# Substitutions in an antibody Fv against Evasin P672

The target, Evasin P672 from the tick Rhipicephalus pulchellus: VCEVSEQEGVGEDNATEDEDYEDFFKPVTCYFANSTVGPLRPPNCTVVCTNNTAWWNDTKSDGGHCYSEYRPEKRTHSREIYNCTIGVCGNGTCIANHTYADCW

The starting Fv: VH: QVQLVQSGAEVKKPGASVKVSCKASGYFFYDYLINWVRQAPGQGLEWMGEIDSNFGYTYYDEKFQGRVTMTRDTSISTAYMELSRLRSDDTAVYYCARRLIFQPPPHDYWGQGTTVTVSS VL: DIQMTQSPSFLSASVGDRVTITCRASQSIYDDLAWYQQKPEKAPKRLIYKASNLDSGVPSRFSGSGSGTEFTLTISSLQPEDFATYYCQQYYDYSRTFGQGTKLEIK

Predicted starting complex, target first:
Amino acid sequence: VCEVSEQEGVGEDNATEDEDYEDFFKPVTCYFANSTVGPLRPPNCTVVCTNNTAWWNDTKSDGGHCYSEYRPEKRTHSREIYNCTIGVCGNGTCIANHTYADCW
Amino acid sequence: QVQLVQSGAEVKKPGASVKVSCKASGYFFYDYLINWVRQAPGQGLEWMGEIDSNFGYTYYDEKFQGRVTMTRDTSISTAYMELSRLRSDDTAVYYCARRLIFQPPPHDYWGQGTTVTVSS
Amino acid sequence: DIQMTQSPSFLSASVGDRVTITCRASQSIYDDLAWYQQKPEKAPKRLIYKASNLDSGVPSRFSGSGSGTEFTLTISSLQPEDFATYYCQQYYDYSRTFGQGTKLEIK
Repeated sequence: VCEVSEQEGVGEDNATEDEDYEDFFKPVTCYFANSTVGPLRPPNCTVVCTNNTAWWNDTKSDGGHCYSEYRPEKRTHSREIYNCTIGVCGNGTCIANHTYADCW
Repeated sequence: QVQLVQSGAEVKKPGASVKVSCKASGYFFYDYLINWVRQAPGQGLEWMGEIDSNFGYTYYDEKFQGRVTMTRDTSISTAYMELSRLRSDDTAVYYCARRLIFQPPPHDYWGQGTTVTVSS
Repeated sequence: DIQMTQSPSFLSASVGDRVTITCRASQSIYDDLAWYQQKPEKAPKRLIYKASNLDSGVPSRFSGSGSGTEFTLTISSLQPEDFATYYCQQYYDYSRTFGQGTKLEIK
């Protein structure tokens, strides 16, 4: 097991003194839609990402799963659920592939 | 940079209507919803409803059904909230805020608030 | 509508104190809960989403916990700038209900 120091400002003398060590402790979160077929990009195939200090738009999406549209489902006392038309991203656009999934 | 800029303060008489605007910039308007929240003087936050910017679907809290209408104009990235048959207890600050359709956005953005005063 | 009940409604505490505010939902909302801070004449600011995730730029003295029907917001060492009113909000269903708020005063 690798010994990793959480000591801020101590990175000057190790292999991660610099950005490598700091990057190791900056996980990236991207905000996809959830669905029964996995994460989905929006119709413009761009998701927002953050590492808790910066945020950016991730536009490099070719081949990723996406929804081209969504429709409201019936309202329930359970979690808010929609029906999504599924597609695959190409050239920054969601290309529908005639499949559907629950999304939330 | 993301901004939500609301229209200016309004003074109205009971029975009138008010329409508050919320102009969005710095992001793709279609990907987000706009929520409307109000706060009467000295009171807590009260969720009024929301509008989906892309499809125009609306959901209103039952307290406002029949008096509130939410609309948007995607060509100018602007959402609107109209409240009719105003009463003095509709005096409040009205906020717009954005959210993602499927999960909380990574950053929280609110308009600056619009004060609506209803007095006889 | 899902009802959200906060306690206490009013809290007075000293700088350096540990403060806990509770929010209870009238039905399970899983972890679809956010906490907001509001200072006078300002828009609310989200502190926590998904019950326990700290929003960007929020000091680490803030933390959230809970799931289902009972949730807490904790400030581990109260600072003067934490004087504000705090709200929980459920976003599990379409009604997106706020709690009634907790006003925190610094002694």

The site lay mostly on the target's strands. In the starting model, heavy Phe102 of CDR-H3 sat in a largely aromatic patch formed by target Ala33, Tyr67, Tyr70, Tyr82, Cys103 and Trp104. CDR-H2 covered target Tyr70, while CDR-L3 met the charged stretch from target Arg75 to Glu80.

Residues are numbered sequentially along each chain, and the template means the best design at the time. All structures and changes in binding were computed, not measured.

## Trial 1: heavy F28I + L33R

In CDR-H1, heavy Phe28 only grazed target Asn44, and heavy Leu33 had no consistent partner. Predicted affinity fell when both were replaced.

Heavy Arg33 formed a salt bridge with target Glu80 and a hydrogen bond to target Tyr82, while heavy Ile28 made only glancing contacts. However, CDR-H3 lost some packing against target Tyr31 and Tyr82, which may have outweighed the polar gains. Neither substitution can be blamed alone from this pair.

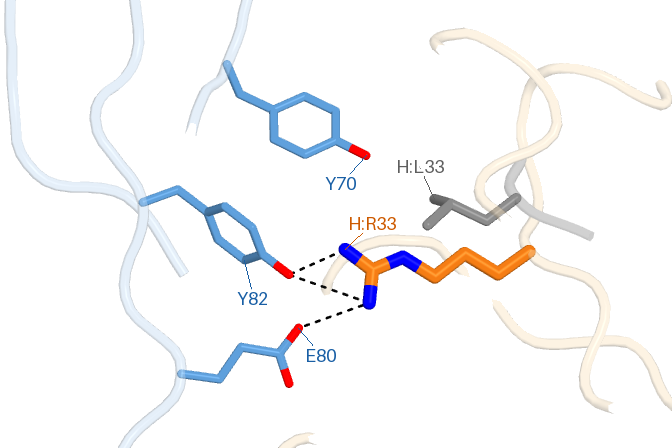
Heavy L33R near target Tyr70, Glu80 and Tyr82, with the old side chain gray, the new one orange and target residues blue. Here and below, any dashes link polar atoms that lie close in one sampled model; the discussion ignores those that don't recur across predictions.

## Trial 2: heavy P104K

Heavy Pro104, in CDR-H3, brushed target Tyr31. With lysine there, the modelled interaction got stronger, and this design became the template.

The lysine itself scarcely reached target Ser78, but the Fv shifted. Heavy Glu50 gained a salt bridge to target Arg75, and light Tyr94 a main-chain hydrogen bond with target His77. Removing proline's backbone constraint may have let the loop settle differently.

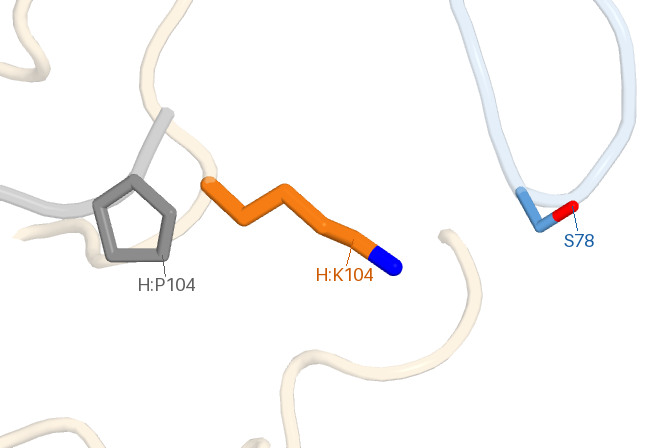
Heavy P104K beside target Ser78.

## Trial 3: heavy F55S + K104G

Heavy Phe55 of CDR-H2 rested against target Tyr70 and Pro72, and heavy Lys104 lay at the edge of target Ser78. Predicted affinity was far lower with the pair replaced.

The complex could not be modelled reliably, so there were no new contacts to interpret. Losing a large side chain over target Tyr70 while making CDR-H3 more flexible is a plausible cause.

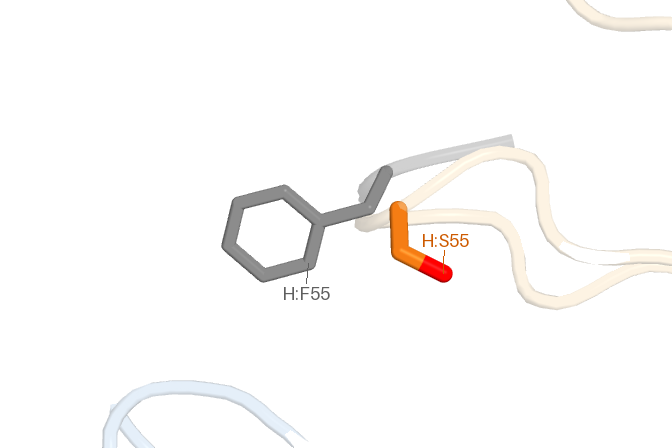
Heavy F55S, with the old binder laid onto the new pose and no target residue close enough to draw.

## Trial 4: heavy R99E

Heavy Arg99, at the base of CDR-H3, paired with target Glu80 but also lay near the like charge of target Arg75. Reversing its charge was predicted to weaken binding.

The glutamate found no lasting partner, the pose moved, and heavy Glu50 lost its bridge to target Arg75. Another acid probably suited the neighbourhood of target Glu80 poorly.

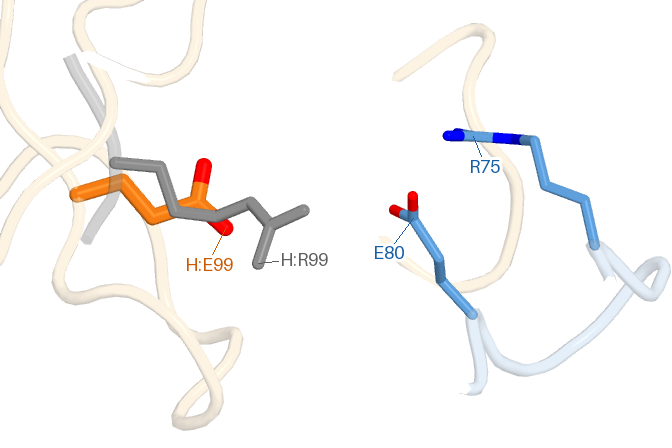
Heavy R99E with target Arg75 and Glu80.

## Trial 5: light Y94V

Light Tyr94 of CDR-L3 lay against target Arg75 and His77 and hydrogen-bonded to target Glu80. Valine left predicted affinity about the same, and the template was kept.

Valine retained the packing and main-chain bond with target His77 but lost the other contacts. In the shifted pose, the light chain picked up target Trp55, perhaps compensating.

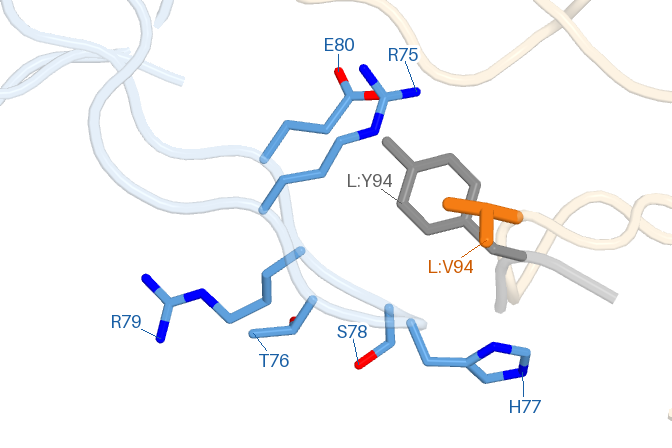
Light Y94V alongside target residues Arg75 to Glu80.

## Trial 6: heavy D31N + F55Q

Heavy Asp31 of CDR-H1 had no stable contact in this template, while heavy Phe55 covered target Tyr70 and Pro72. Predicted affinity rose, and both substitutions were carried forward.

Heavy Asn31 met target Pro42, and heavy Gln55 stayed against target Tyr70. As the Fv moved, heavy Phe28 reached target Thr46 and heavy Tyr57 bonded to the backbone of target Tyr70. Glutamine may be long enough to preserve packing that serine could not, although the credit cannot be divided between the two substitutions.

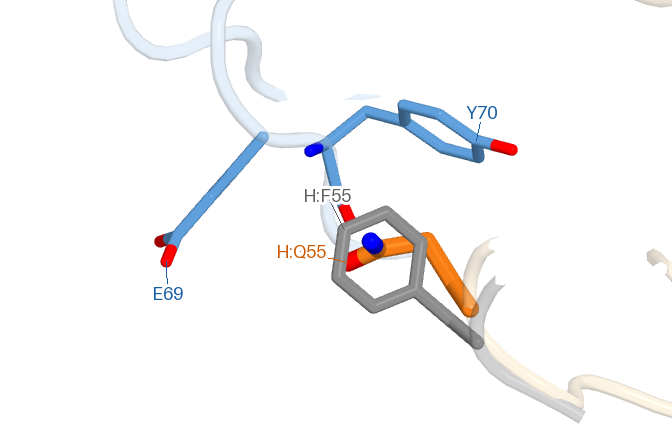
Heavy F55Q near target Glu69 and Tyr70, with the old binder laid onto the new pose.

## Trial 7: heavy F28I

Heavy Phe28 now leaned on target Thr46. With isoleucine as the only change, the modelled interaction got weaker.

Heavy Ile28 merely skimmed target Asn44, and heavy Asn31 came away from target Pro42. The shorter, branched side chain seemed less able to hold CDR-H1 against this surface.

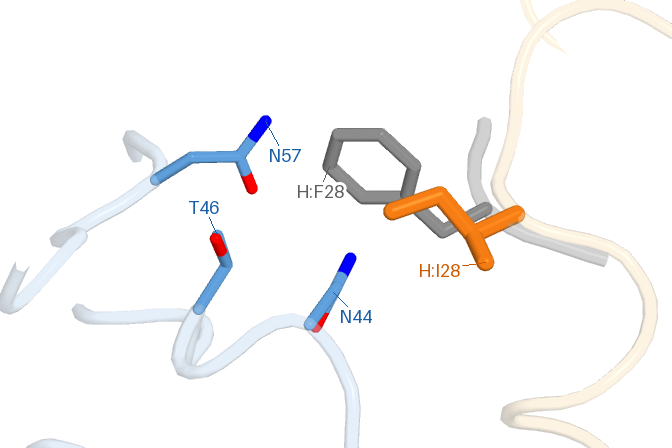
Heavy F28I with target Asn44, Thr46 and Asn57.

## Trial 8: heavy N54F

Heavy Asn54, in CDR-H2, was in marginal contact with target Pro43 and Tyr70. Predicted affinity was slightly higher with phenylalanine, which joined the template.

The ring settled against both residues, with no contacts changing elsewhere. Proline and tyrosine offer good surfaces to an aromatic ring, so the small gain probably came from local packing.

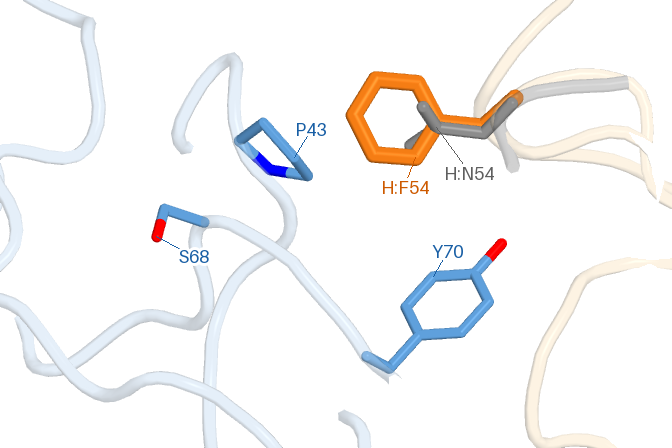
Heavy N54F with target Pro43, Ser68 and Tyr70.

## Trial 9: heavy F28I

In the new template, heavy Phe28 spanned target Thr46 and Asn57. Isoleucine was again predicted to weaken binding.

This time it did pack, against target Asn44 and Thr46, but not against Asn57. Heavy Ile101 also lost target Tyr70. Hydrophobicity alone was apparently insufficient, and the ring's reach or flat shape may have mattered.

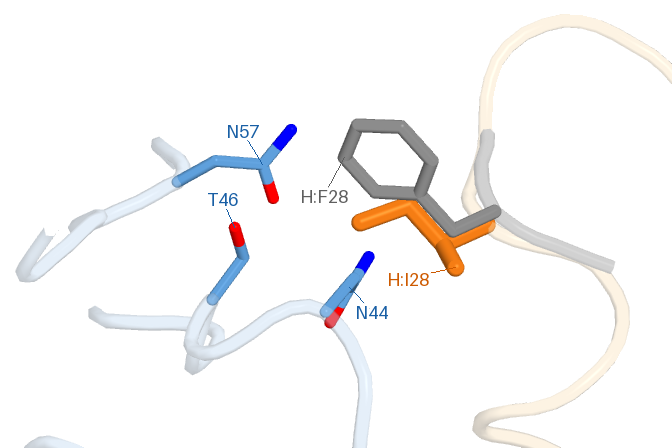
Heavy F28I among target Asn44, Thr46 and Asn57.

## Trial 10: heavy F54I + light Y92D

Heavy Phe54 lay across target Pro43 and Tyr70, and light Tyr92 of CDR-L3 rested on target Ser78. Predicted affinity fell sharply.

Both replacements made only faint contact, and heavy Gln55 and Tyr57 lost their hydrogen bonds to the backbone of target Tyr70. Removing a ring from each chain likely loosened separate parts of the interface, though their shares in the loss are unknown.

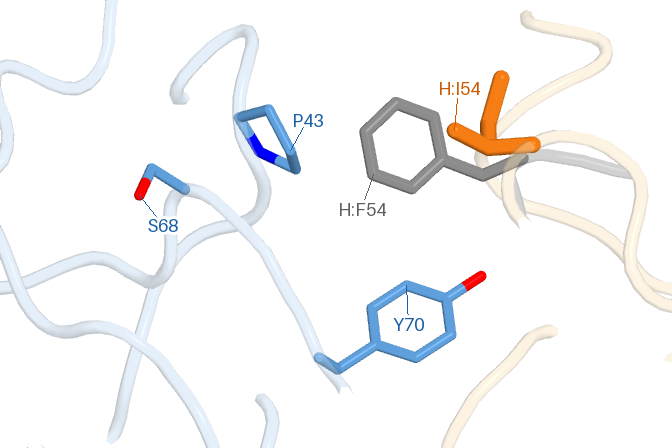
Heavy F54I with target Pro43, Ser68 and Tyr70.

## Trial 11: heavy K104L + light S56H

Heavy Lys104 by now hydrogen-bonded to the backbone of target Ser78, while light Ser56 of CDR-L2 skirted target Asn52 to Trp55. The double substitution gave a lower predicted affinity.

Light His56 bonded to the backbone of target Asn52 and Thr53, but heavy Leu104 only brushed target Tyr31, and CDR-H2 lost contacts with target Tyr70. Leucine's side chain cannot donate a hydrogen bond, which may have contributed.

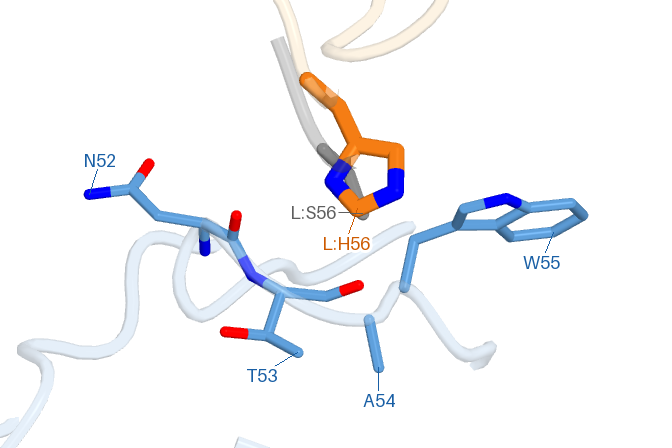
Light S56H beside target Asn52, Thr53, Ala54 and Trp55.

## Trial 12: heavy D52M

Heavy Asp52 of CDR-H2 sat against target Tyr70 and hydrogen-bonded to it. The modelled interaction got much weaker with methionine.

The new side chain touched target Tyr70, Pro72 and Tyr82, but the hydrogen bond was gone and the pose changed. Heavy Phe54, Gln55 and Tyr57 each lost an interaction with target Tyr70. The short aspartate probably positioned that tyrosine for the rest of the loop.

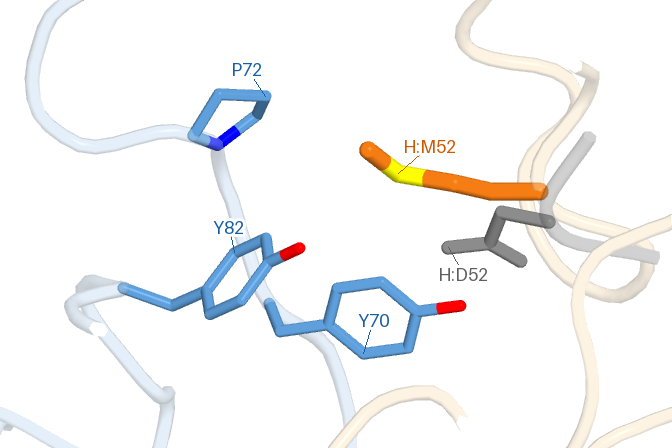
Heavy D52M with target Tyr70, Pro72 and Tyr82.

## Trial 13: heavy I101P + light Y94K

Heavy Ile101 of CDR-H3 contacted target Tyr70, while light Tyr94 lay against target Arg75 and Glu80, hydrogen-bonding to the latter. Predicted affinity hardly moved, so the template stood.

Proline kept the contact with target Tyr70, and lysine lay along target Glu80 without a salt bridge. In the altered pose, gains by CDR-H3 may have balanced losses by CDR-H2.

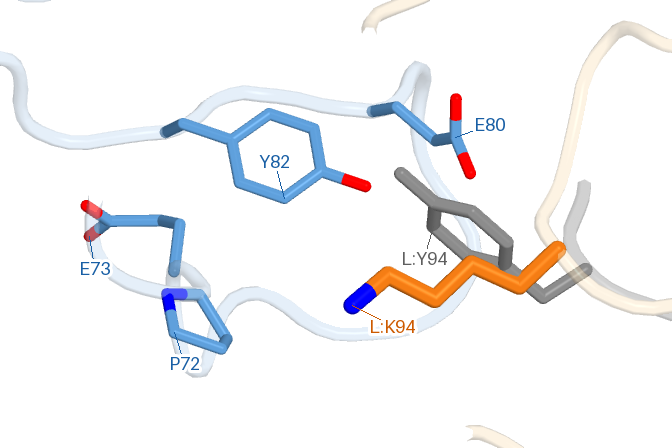
Light Y94K near target Pro72, Glu73, Glu80 and Tyr82, with the old binder laid onto the new pose.

## Trial 14: heavy I101V + light Y94K

The same positions were changed, with heavy Ile101 starting on target Tyr70 and light Tyr94 on target Arg75 and Glu80. The modelled interaction was essentially unchanged, and neither substitution was kept.

Valine also reached target Tyr70. The lysine now lay against target Arg75 despite their like charges, suggesting that it had no strongly preferred partner.

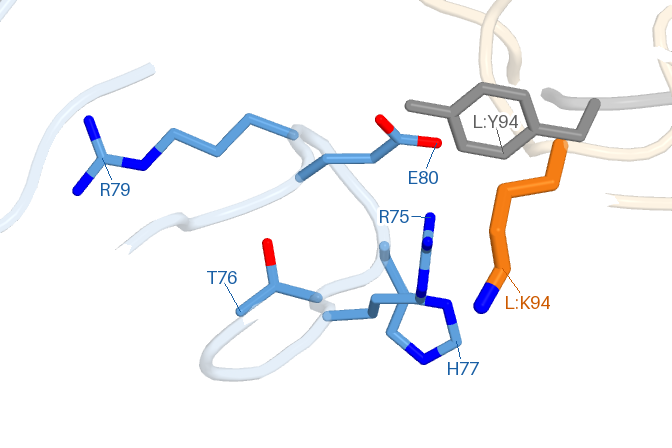
Light Y94K with target Arg75, Thr76, His77, Arg79 and Glu80.

## The design with heavy D31N + N54F + F55Q + P104K

The best design was the template from trial 8: VH: QVQLVQSGAEVKKPGASVKVSCKASGYFFYNYLINWVRQAPGQGLEWMGEIDSFQGYTYYDEKFQGRVTMTRDTSISTAYMELSRLRSDDTAVYYCARRLIFQKPPHDYWGQGTTVTVSS VL: DIQMTQSPSFLSASVGDRVTITCRASQSIYDDLAWYQQKPEKAPKRLIYKASNLDSGVPSRFSGSGSGTEFTLTISSLQPEDFATYYCQQYYDYSRTFGQGTKLEIK

Its predicted affinity was far higher than that of the starting Fv, and its interface was modelled with moderate confidence.

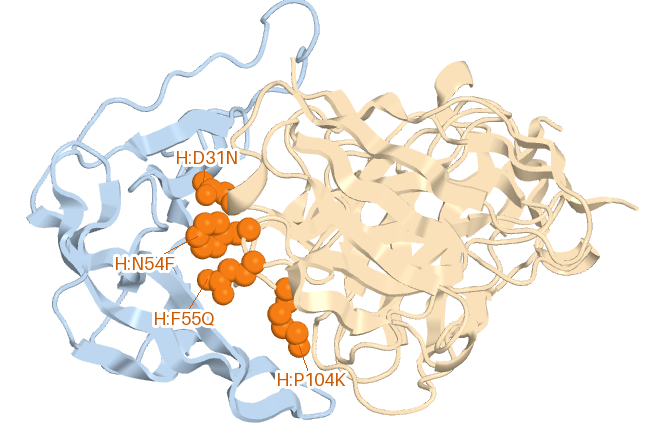
The whole final complex, with the target pale blue, the binder pale orange and side chains that differ from the start as orange spheres.

## What this target wants from a binder

The predictions favored surrounding target Tyr70. That meant a short hydrogen-bond acceptor at heavy 52, an aromatic ring at heavy 54 for a slight gain, and heavy Gln55 and Tyr57 bonding to the target backbone. Heavy Phe102 occupied the aromatic patch in both the starting and final models, although it was never varied.

Farther out, they favored phenylalanine over isoleucine at heavy 28, and lysine at heavy 104 near target Ser78. Neutral heavy Asn31 was favored too, but was tested only with Gln55. Heavy 101 and light 94 tolerated the replacements tried, without predicted benefit.

The changes to avoid were methionine at heavy 52, glutamate at heavy 99, and the paired substitutions that put smaller residues at heavy 55 and 104, or at heavy 54 and light 92. New contacts elsewhere often failed to raise predicted affinity when the hold on target Tyr70 loosened.